Student: A tyrosine sits on a helix in the middle of this site. What protein is it part of, and what is meant to bind it?

Tutor: The target is a BolA/IbaG family iron-sulfur metabolism protein, and the binder is a nanobody. Every structure and outcome here comes from computation, with no assay behind it.

Student: I have the sequences, numbered sequentially rather than by an antibody scheme.

Target: MNQEELQAFLSEKLPDCSIRVSSPDGYHFEAEVVGERFEGMNRVKRQQTVYAVVSHLLADNTVHALSLKVRTPGEL

Starting nanobody, our first reference: QVQLVESGGGSVQAGGSLRLSCAASGRTVSDLLMAWFRQAPGKERENVAVIEWYGDRTYYAESVKGRFTISRDNAKNTVYLQMNSLKPEDTAVYYCAAAELSDTLSFQPYGMDYWGQGTQVTVSS

A model of the two together, with the target as the first chain:
Amino acid sequence: MNQEELQAFLSEKLPDCSIRVSSPDGYHFEAEVVGERFEGMNRVKRQQTVYAVVSHLLADNTVHALSLKVRTPGEL
Amino acid sequence: QVQLVESGGGSVQAGGSLRLSCAASGRTVSDLLMAWFRQAPGKERENVAVIEWYGDRTYYAESVKGRFTISRDNAKNTVYLQMNSLKPEDTAVYYCAAAELSDTLSFQPYGMDYWGQGTQVTVSS
């Protein structure tokens, strides 16, 4: 999996969010997720929301690690 | 400090079952991602099963899916691995592991913050 593929996948699963993914090696990914849906959510809930759509990729070793920055538009 | 102690390993014939236990101290198991790993002779340590923080979401390696079940008993602060339909290729040292909630999620060994000492499981033909 490369960064464009994960970015497209996350955009499909989180359609109301702006998503940027980077990965130099196709196994370790960093994702920035910005969306109004995270307003009022704490850090735990935000991370759980995003991880819920990708955890199967971690389980089958398609993704080895995913680092998240999850924000609202107002936090930019 | 978090301590993890595995138990329940042993020898069993193929087709048999075992239940591993991982007793935790120093932290509540529901506050941690809890996982089982295994390492067969001459092989890399691999993730077998995961149970997420604060919930019942579980994940399994393809090689054990449908045969193994991870569960958590918050009252006993203990995580279990029920292993059914065991095969000789399941022979390994099984480790309990845990990770703190952080900005990074990984089911690889380097993603875990705490490790048990391991318990041997041997499955004979």
């Amino acid at each position: 999996m490369n960064q464009e593929e994960l970015q497209a996948f996350l955009s499909e699963k989180l359609p109301d969010c702006s998503i940027r993914v980077s990965s130099p090696d196709g196994y370790h990914f960093e994702a920035e997720v910005v969306g109004e849906r995270f307003e009022g959510m704490n850090r735990v809930k935000r991370q759980q929301t995003v991880y819920a759509v990708v955890s199967h990729l971690l389980a089958d070793n398609t993704v080895h690690a995913l680092s998240l920055k999850v924000r609202t538009p107002g936090e930019l | 400090q978090v301590q993890l102690v595995e138990s329940g390993g042993g020898s069993v014939q193929a087709g048999g079952s075992l239940r591993l236990s991982c007793a935790a101290s120093g932290r509540t198991v529901s506050d941690l991602l809890m996982a089982w790993f295994r390492q067969a002779p001459g092989k890399e340590r691999e993730n077998v099963a995961v149970i997420e923080w604060y919930g019942d979401r579980t994940y399994y390696a393809e090689s054990v899916k449908g045969r193994f079940t991870i569960s958590r008993d918050n009252a006993k602060n203990t995580v279990y691995l029920q292993m059914n339909s065991l095969k000789p290729e399941d022979t390994a040292v099984y480790y309990c592991a845990a990770a703190e909630l952080s900005d990074t999620l990984s089911f690889q060994p380097y993603g875990m913050d705490y490790w048990g000492q391991g318990t041997q499981v041997t499955v004979s033909s």

Does the nanobody mutation Glu52Met impair binding?

Tutor: No, it is predicted to improve binding. This CDR2 glutamate hydrogen-bonds to target Ser55, while methionine finds no steady partner, so the contacts don't explain the gain. The Met52 design becomes the reference.

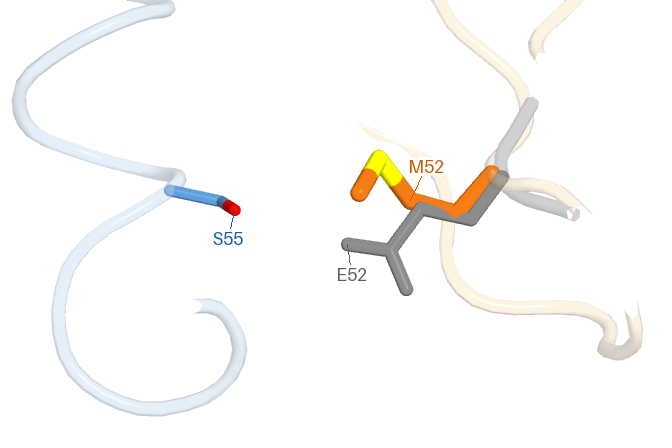
Glu52Met near target Ser55, with the old side chain gray, the new one orange and target residues blue. Throughout, dashed lines are the polar contacts of just the one model drawn; a bond that most other predictions lack is treated as absent in the text.

Student: Tell me if Arg57Tyr+Asp103Phe compromises binding.

Tutor: Yes, severely, in the prediction. In CDR2, Tyr57 keeps arginine's contact with target Ala52 and adds Gln48. In CDR3, Phe103 retains the backbone bonds to target Tyr51 and Leu68, but merely rests against Arg43, where aspartate forms a salt bridge. Losing that charge pair is a plausible cause, though both mutations arrive together.

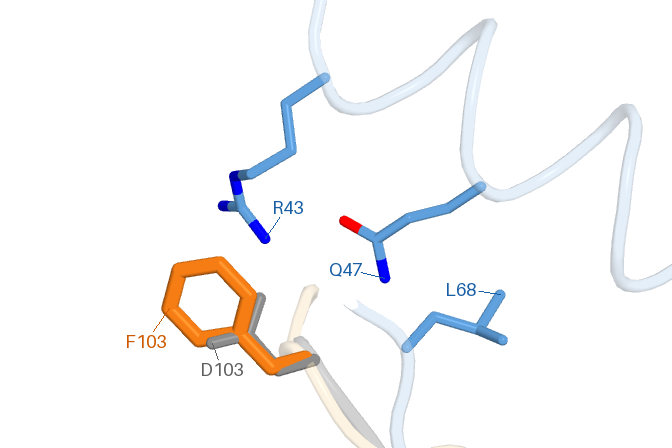
Asp103Phe with target Arg43, Gln47 and Leu68.

Student: Estimate whether Tyr54Phe+Ser102Thr+Gln108Gly improves, impairs or maintains binding.

Tutor: It likely impairs it greatly. In the reference, Tyr54 lies against target Val44, Ser102 makes a backbone hydrogen bond with target Gln47, and Gln108 bonds to target Asn61 while touching His64. The variant cannot be placed reliably, so its contacts are unknown.

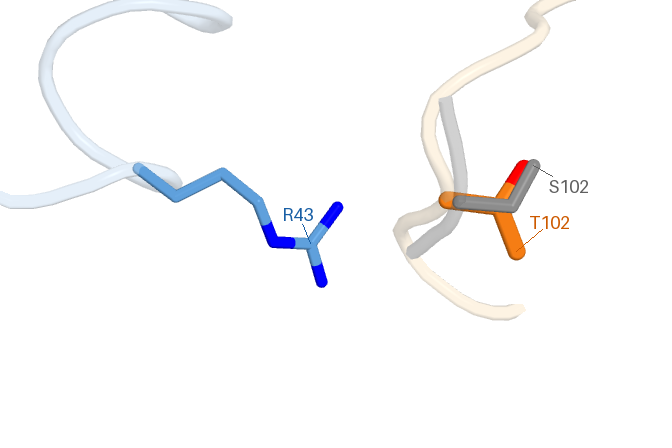
Ser102Thr beside target Arg43.

Student: Is Met52Leu+Tyr54Phe+Gln108Gly expected to keep, gain or lose binding?

Tutor: It is expected to lose a great deal, again with no dependable placement. Met52 has no steady contact to give up. Both this step and the previous one remove the Tyr54 hydroxyl and the Gln108 side chain, which casts suspicion on those mutations without separating them.

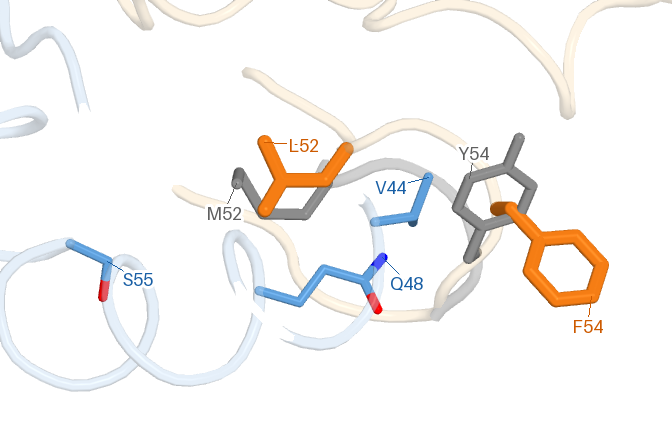
Tyr54Phe and Met52Leu with target Val44, Gln48 and Ser55.

Student: Should Arg57Leu go into an affinity-maturation round?

Tutor: It is optional; predicted binding is about the same. Arginine's contact with target Ala52 gives way to a glancing one with Gln48, and the nanobody's Asp103 gains a hydrogen bond to target Gln47. The arginine seems dispensable, but the reference stays.

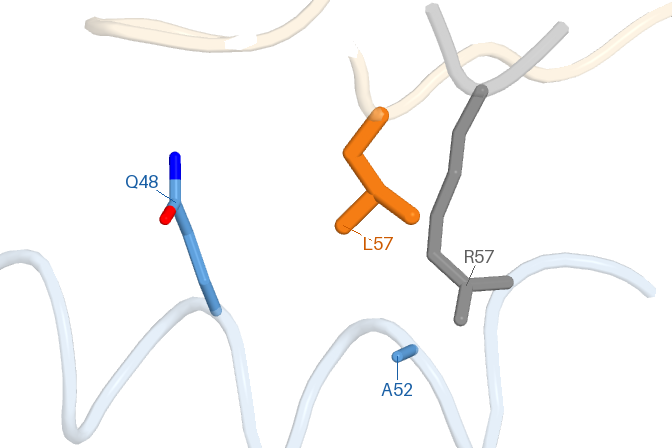
Arg57Leu with target Gln48 and Ala52.

Student: Does the nanobody bind better with Tyr59Arg+Leu101Tyr+Thr104Ser?

Tutor: No, it is predicted to bind far worse. The original residues meet target Ser55, Val44 and Ser67, respectively. The variant adds a charge, enlarges a side chain and removes a methyl group, but its position is too uncertain to show which matters.

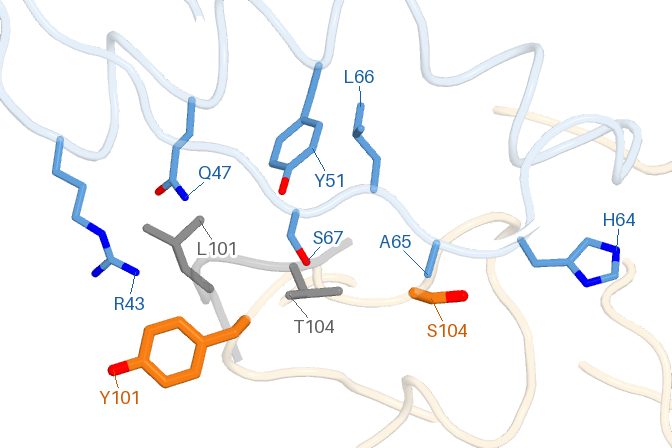
Thr104Ser and Leu101Tyr laid onto the earlier design's pose, with target Arg43, Gln47, Tyr51 and Ser67.

Student: Does Leu105Lys+Tyr110Phe impair binding?

Tutor: Yes, predicted binding falls sharply, and no trustworthy arrangement emerges. Leu105 in CDR3 nestles against target Tyr51 and Leu58, and its backbone pairs with Leu66 on a target strand. Lysine would put a charge on that hydrophobic patch. Phe110 also lacks the hydroxyl for bonding to target His28, so either mutation could be responsible.

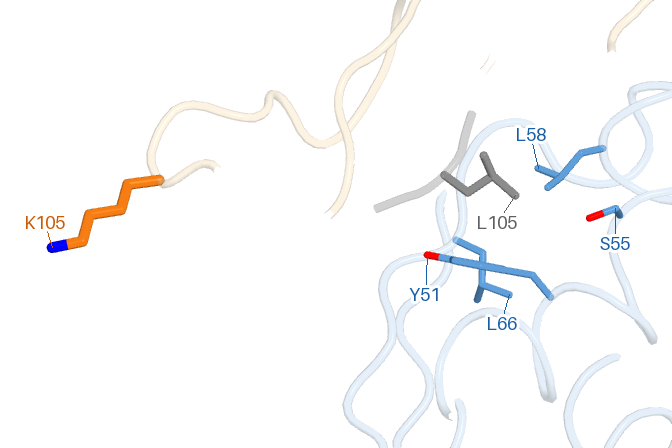
Leu105Lys laid onto the earlier design's pose, with target Tyr51, Ser55, Leu58 and Leu66.

Student: Tell me if Phe107His+Tyr110Phe compromises binding.

Tutor: Yes, heavily, and the modelled placement is again unreliable. Phe107 covers target Leu58 and Ala59, a nonpolar surface that probably suits histidine less well. Tyr110Phe recurs, however, and could account for both this loss and the last.

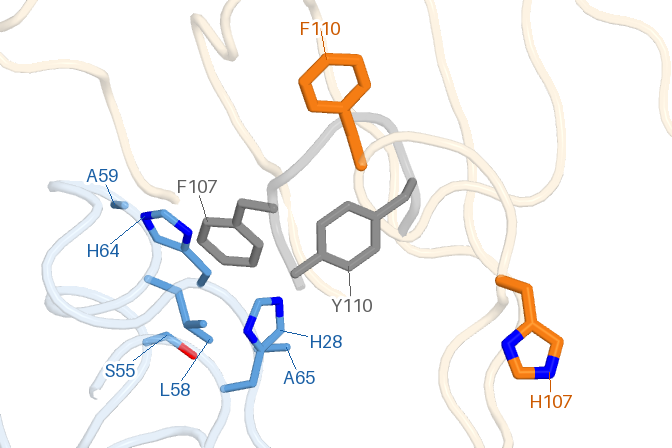
Phe107His and Tyr110Phe laid onto the earlier design's pose, with target His28, Leu58, Ala59 and His64.

Student: What is your estimate for Gly55Tyr+Tyr59Val+Leu101Phe?

Tutor: It likely improves binding. Where glycine has no steady contact, Tyr55 spreads over target Val44, Lys45 and Gln48. Val59 still meets target Ser55, and Phe101 extends leucine's contact with target Val44 to Arg43 and Gln47. Elsewhere, Met52 reaches target Gln48, and Asp103 gains a hydrogen bond to target Gln47 as Ser102 loses its own. Broader coverage of the helix may explain the gain. All three mutations enter the reference.

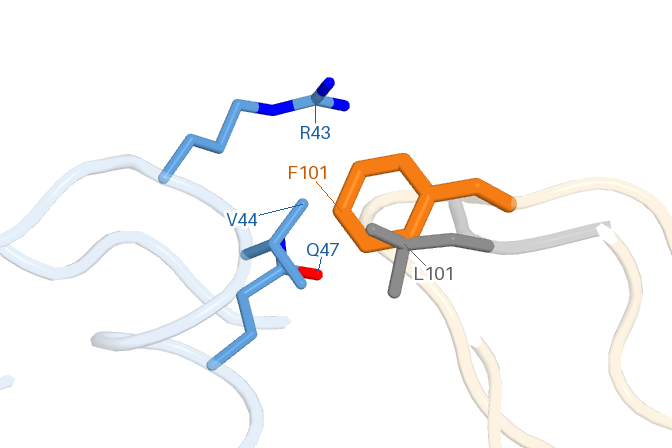
Leu101Phe with target Arg43, Val44 and Gln47.

Student: Would Phe101Tyr+Thr104Ser+Gln108Glu keep, gain or lose binding?

Tutor: It is likely to lose binding. Tyr101 gains a hydrogen bond to target Gln47 but leaves Arg43. Ser104 preserves threonine's contacts with target Ser67. Glu108 trades the bond to target Asn61 for bonds to Tyr27 and His64. New hydrogen bonds need not pay off, perhaps because polar groups must shed water to form them.

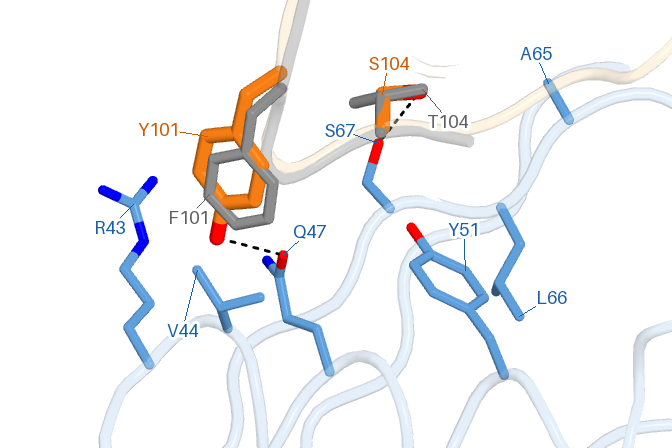
Phe101Tyr and Thr104Ser with target Arg43, Val44, Gln47 and Ser67.

Student: Is Tyr110Thr worth taking into affinity maturation?

Tutor: No, it is predicted to undermine binding. Tyr110 hydrogen-bonds to target His28 and the backbone of His64, while threonine holds no steady contact. This lone mutation suggests that a hydroxyl helps here only if the side chain is long enough to deliver it.

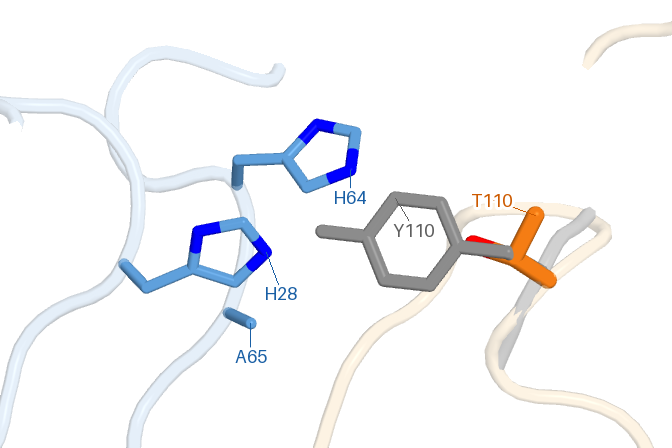
Tyr110Thr with target His28, His64 and Ala65.

Student: Does the nanobody bind better with Arg57Ser+Ser102Gly?

Tutor: Yes, better, according to the prediction. Ser57 gives up the contact with target Ala52. Ser102 only grazes target Arg43 and Gln47, whereas Gly102 restores the backbone bond to Gln47, and the nanobody's Trp53 now meets target Tyr51. Glycine's flexibility may let the loop settle, though neither mutation is tested alone. Both join the reference.

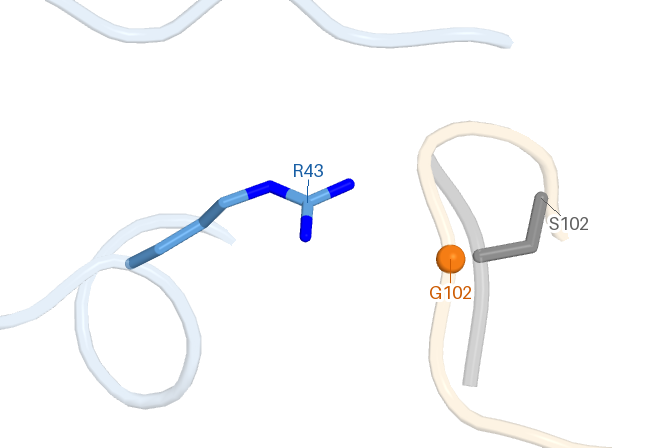
Ser102Gly beside target Arg43.

Student: Does Tyr55Gly+Phe101Leu+Tyr110Gly impair binding?

Tutor: Yes, the computed binding is weaker. Gly55 loses tyrosine's hold on target Lys45 and only brushes Gln48, and Gly110 loses the bond to target His28. Leu101 still reaches target Arg43, Val44 and Gln47. New backbone bonds, from Tyr54 to target Gln48 and from Gly102 to target Arg43, apparently cannot make up for three lost rings.

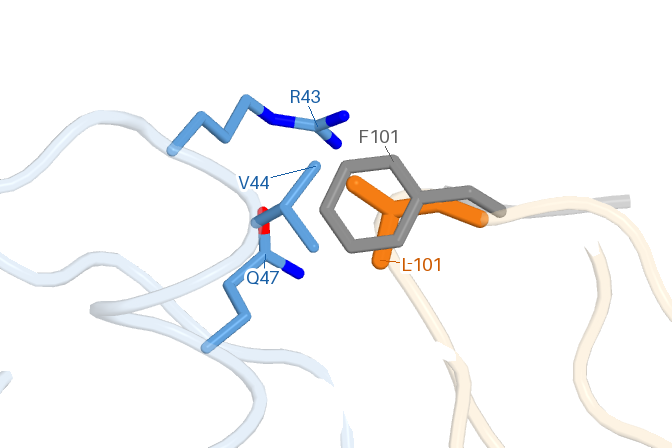
Phe101Leu with target Arg43, Val44 and Gln47.

Student: Tell me if Phe101Leu+Ser106Thr compromises binding.

Tutor: Yes, it is predicted to. This time Leu101 touches only target Val44, losing Arg43 and Gln47. Thr106, like serine, bonds to the backbone of target His64 and lies against Ala65. The smaller footprint at 101 is the visible difference, but threonine's extra methyl cannot be cleared.

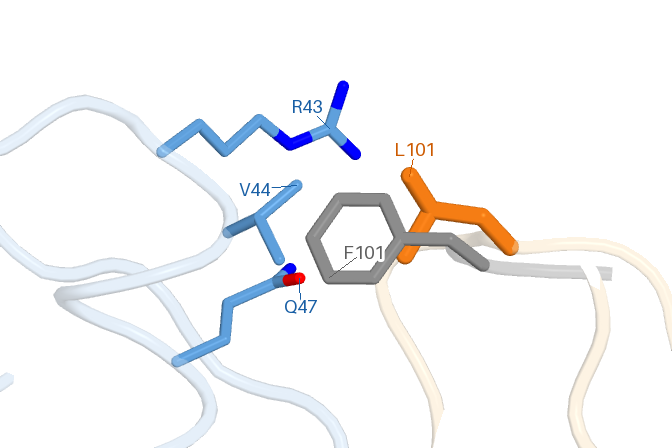
Phe101Leu alongside target Arg43, Val44 and Gln47.

Student: Estimate the effect of Asp103Arg.

Tutor: It likely impairs binding. The backbone bonds to target Tyr51 and Leu68 survive, but the salt bridge to Arg43 disappears, and the new positive charge lies near target Lys69. Together with the earlier phenylalanine variant, this points to a preference for negative charge here.

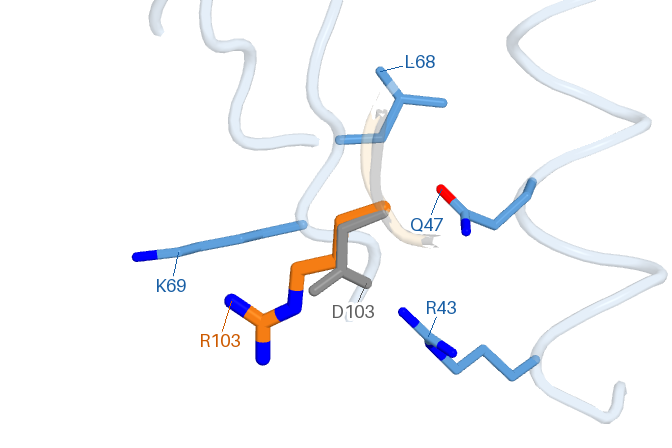
Asp103Arg with target Arg43, Gln47, Leu68 and Lys69.

Student: Is Phe101Ile+Phe107Trp expected to keep, gain or lose binding?

Tutor: It is expected to lose substantially. Ile101 replaces the ring's broad contact with a backbone bond to target Arg43. Trp107 adds target Ser55 to Leu58 and Ala59, but Leu105 loses target Leu58, and Gln108 no longer rests against target His64. The bulkier ring may displace its neighbours, and CDR2's new contacts with target Val44, Lys45 and Gln48 don't compensate. The two mutations' effects cannot be separated.

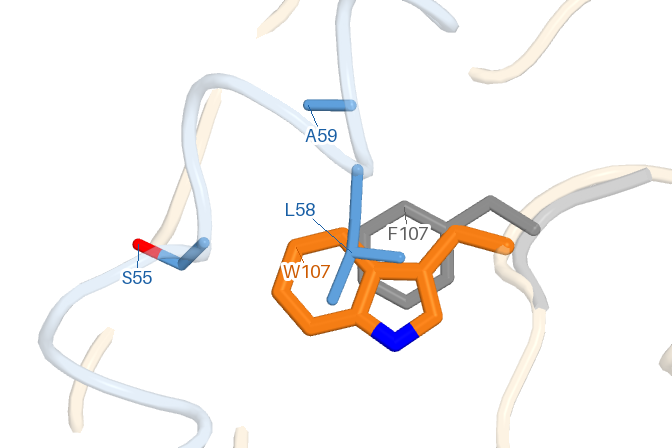
Phe107Trp with target Ser55, Leu58 and Ala59.

Student: Which design is best overall?

Tutor: The one carrying Glu52Met+Gly55Tyr+Arg57Ser+Tyr59Val+Leu101Phe+Ser102Gly. It is predicted to bind far better than the start, with a confidently modelled interface.

Final nanobody: QVQLVESGGGSVQAGGSLRLSCAASGRTVSDLLMAWFRQAPGKERENVAVIMWYYDSTVYAESVKGRFTISRDNAKNTVYLQMNSLKPEDTAVYYCAAAEFGDTLSFQPYGMDYWGQGTQVTVSS

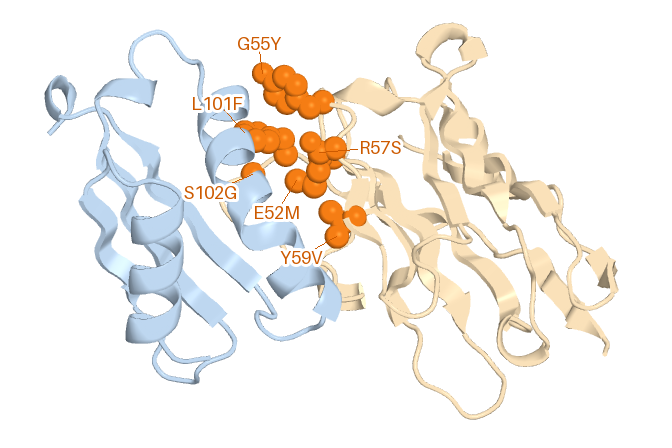
The final complex, with the target pale blue, the nanobody pale orange and side chains that differ from the start as orange spheres.

Student: What does this target want from a binder?

Tutor: The predictions favor a CDR3 whose backbone, at 103 and 105, pairs with target Leu68 and Leu66. The clearest side-chain preferences are Asp103, opposite target Arg43, and Tyr110, reaching target His28.

From combined mutations, they also favor Phe101 and Tyr55 over the helix around target Val44 and Gln48, hydrophobic Leu105 and Phe107 around target Tyr51 and Leu58, and a flexible Gly102. Met52 does better than glutamate, while 57 accepts varied side chains. Tyr54 and Gln108 are safest retained.

They argue against a positive charge at 103 or a short side chain at 110 and, more tentatively, against aliphatic residues at 101, polar ones at 105 or 107, and extra bulk at 107.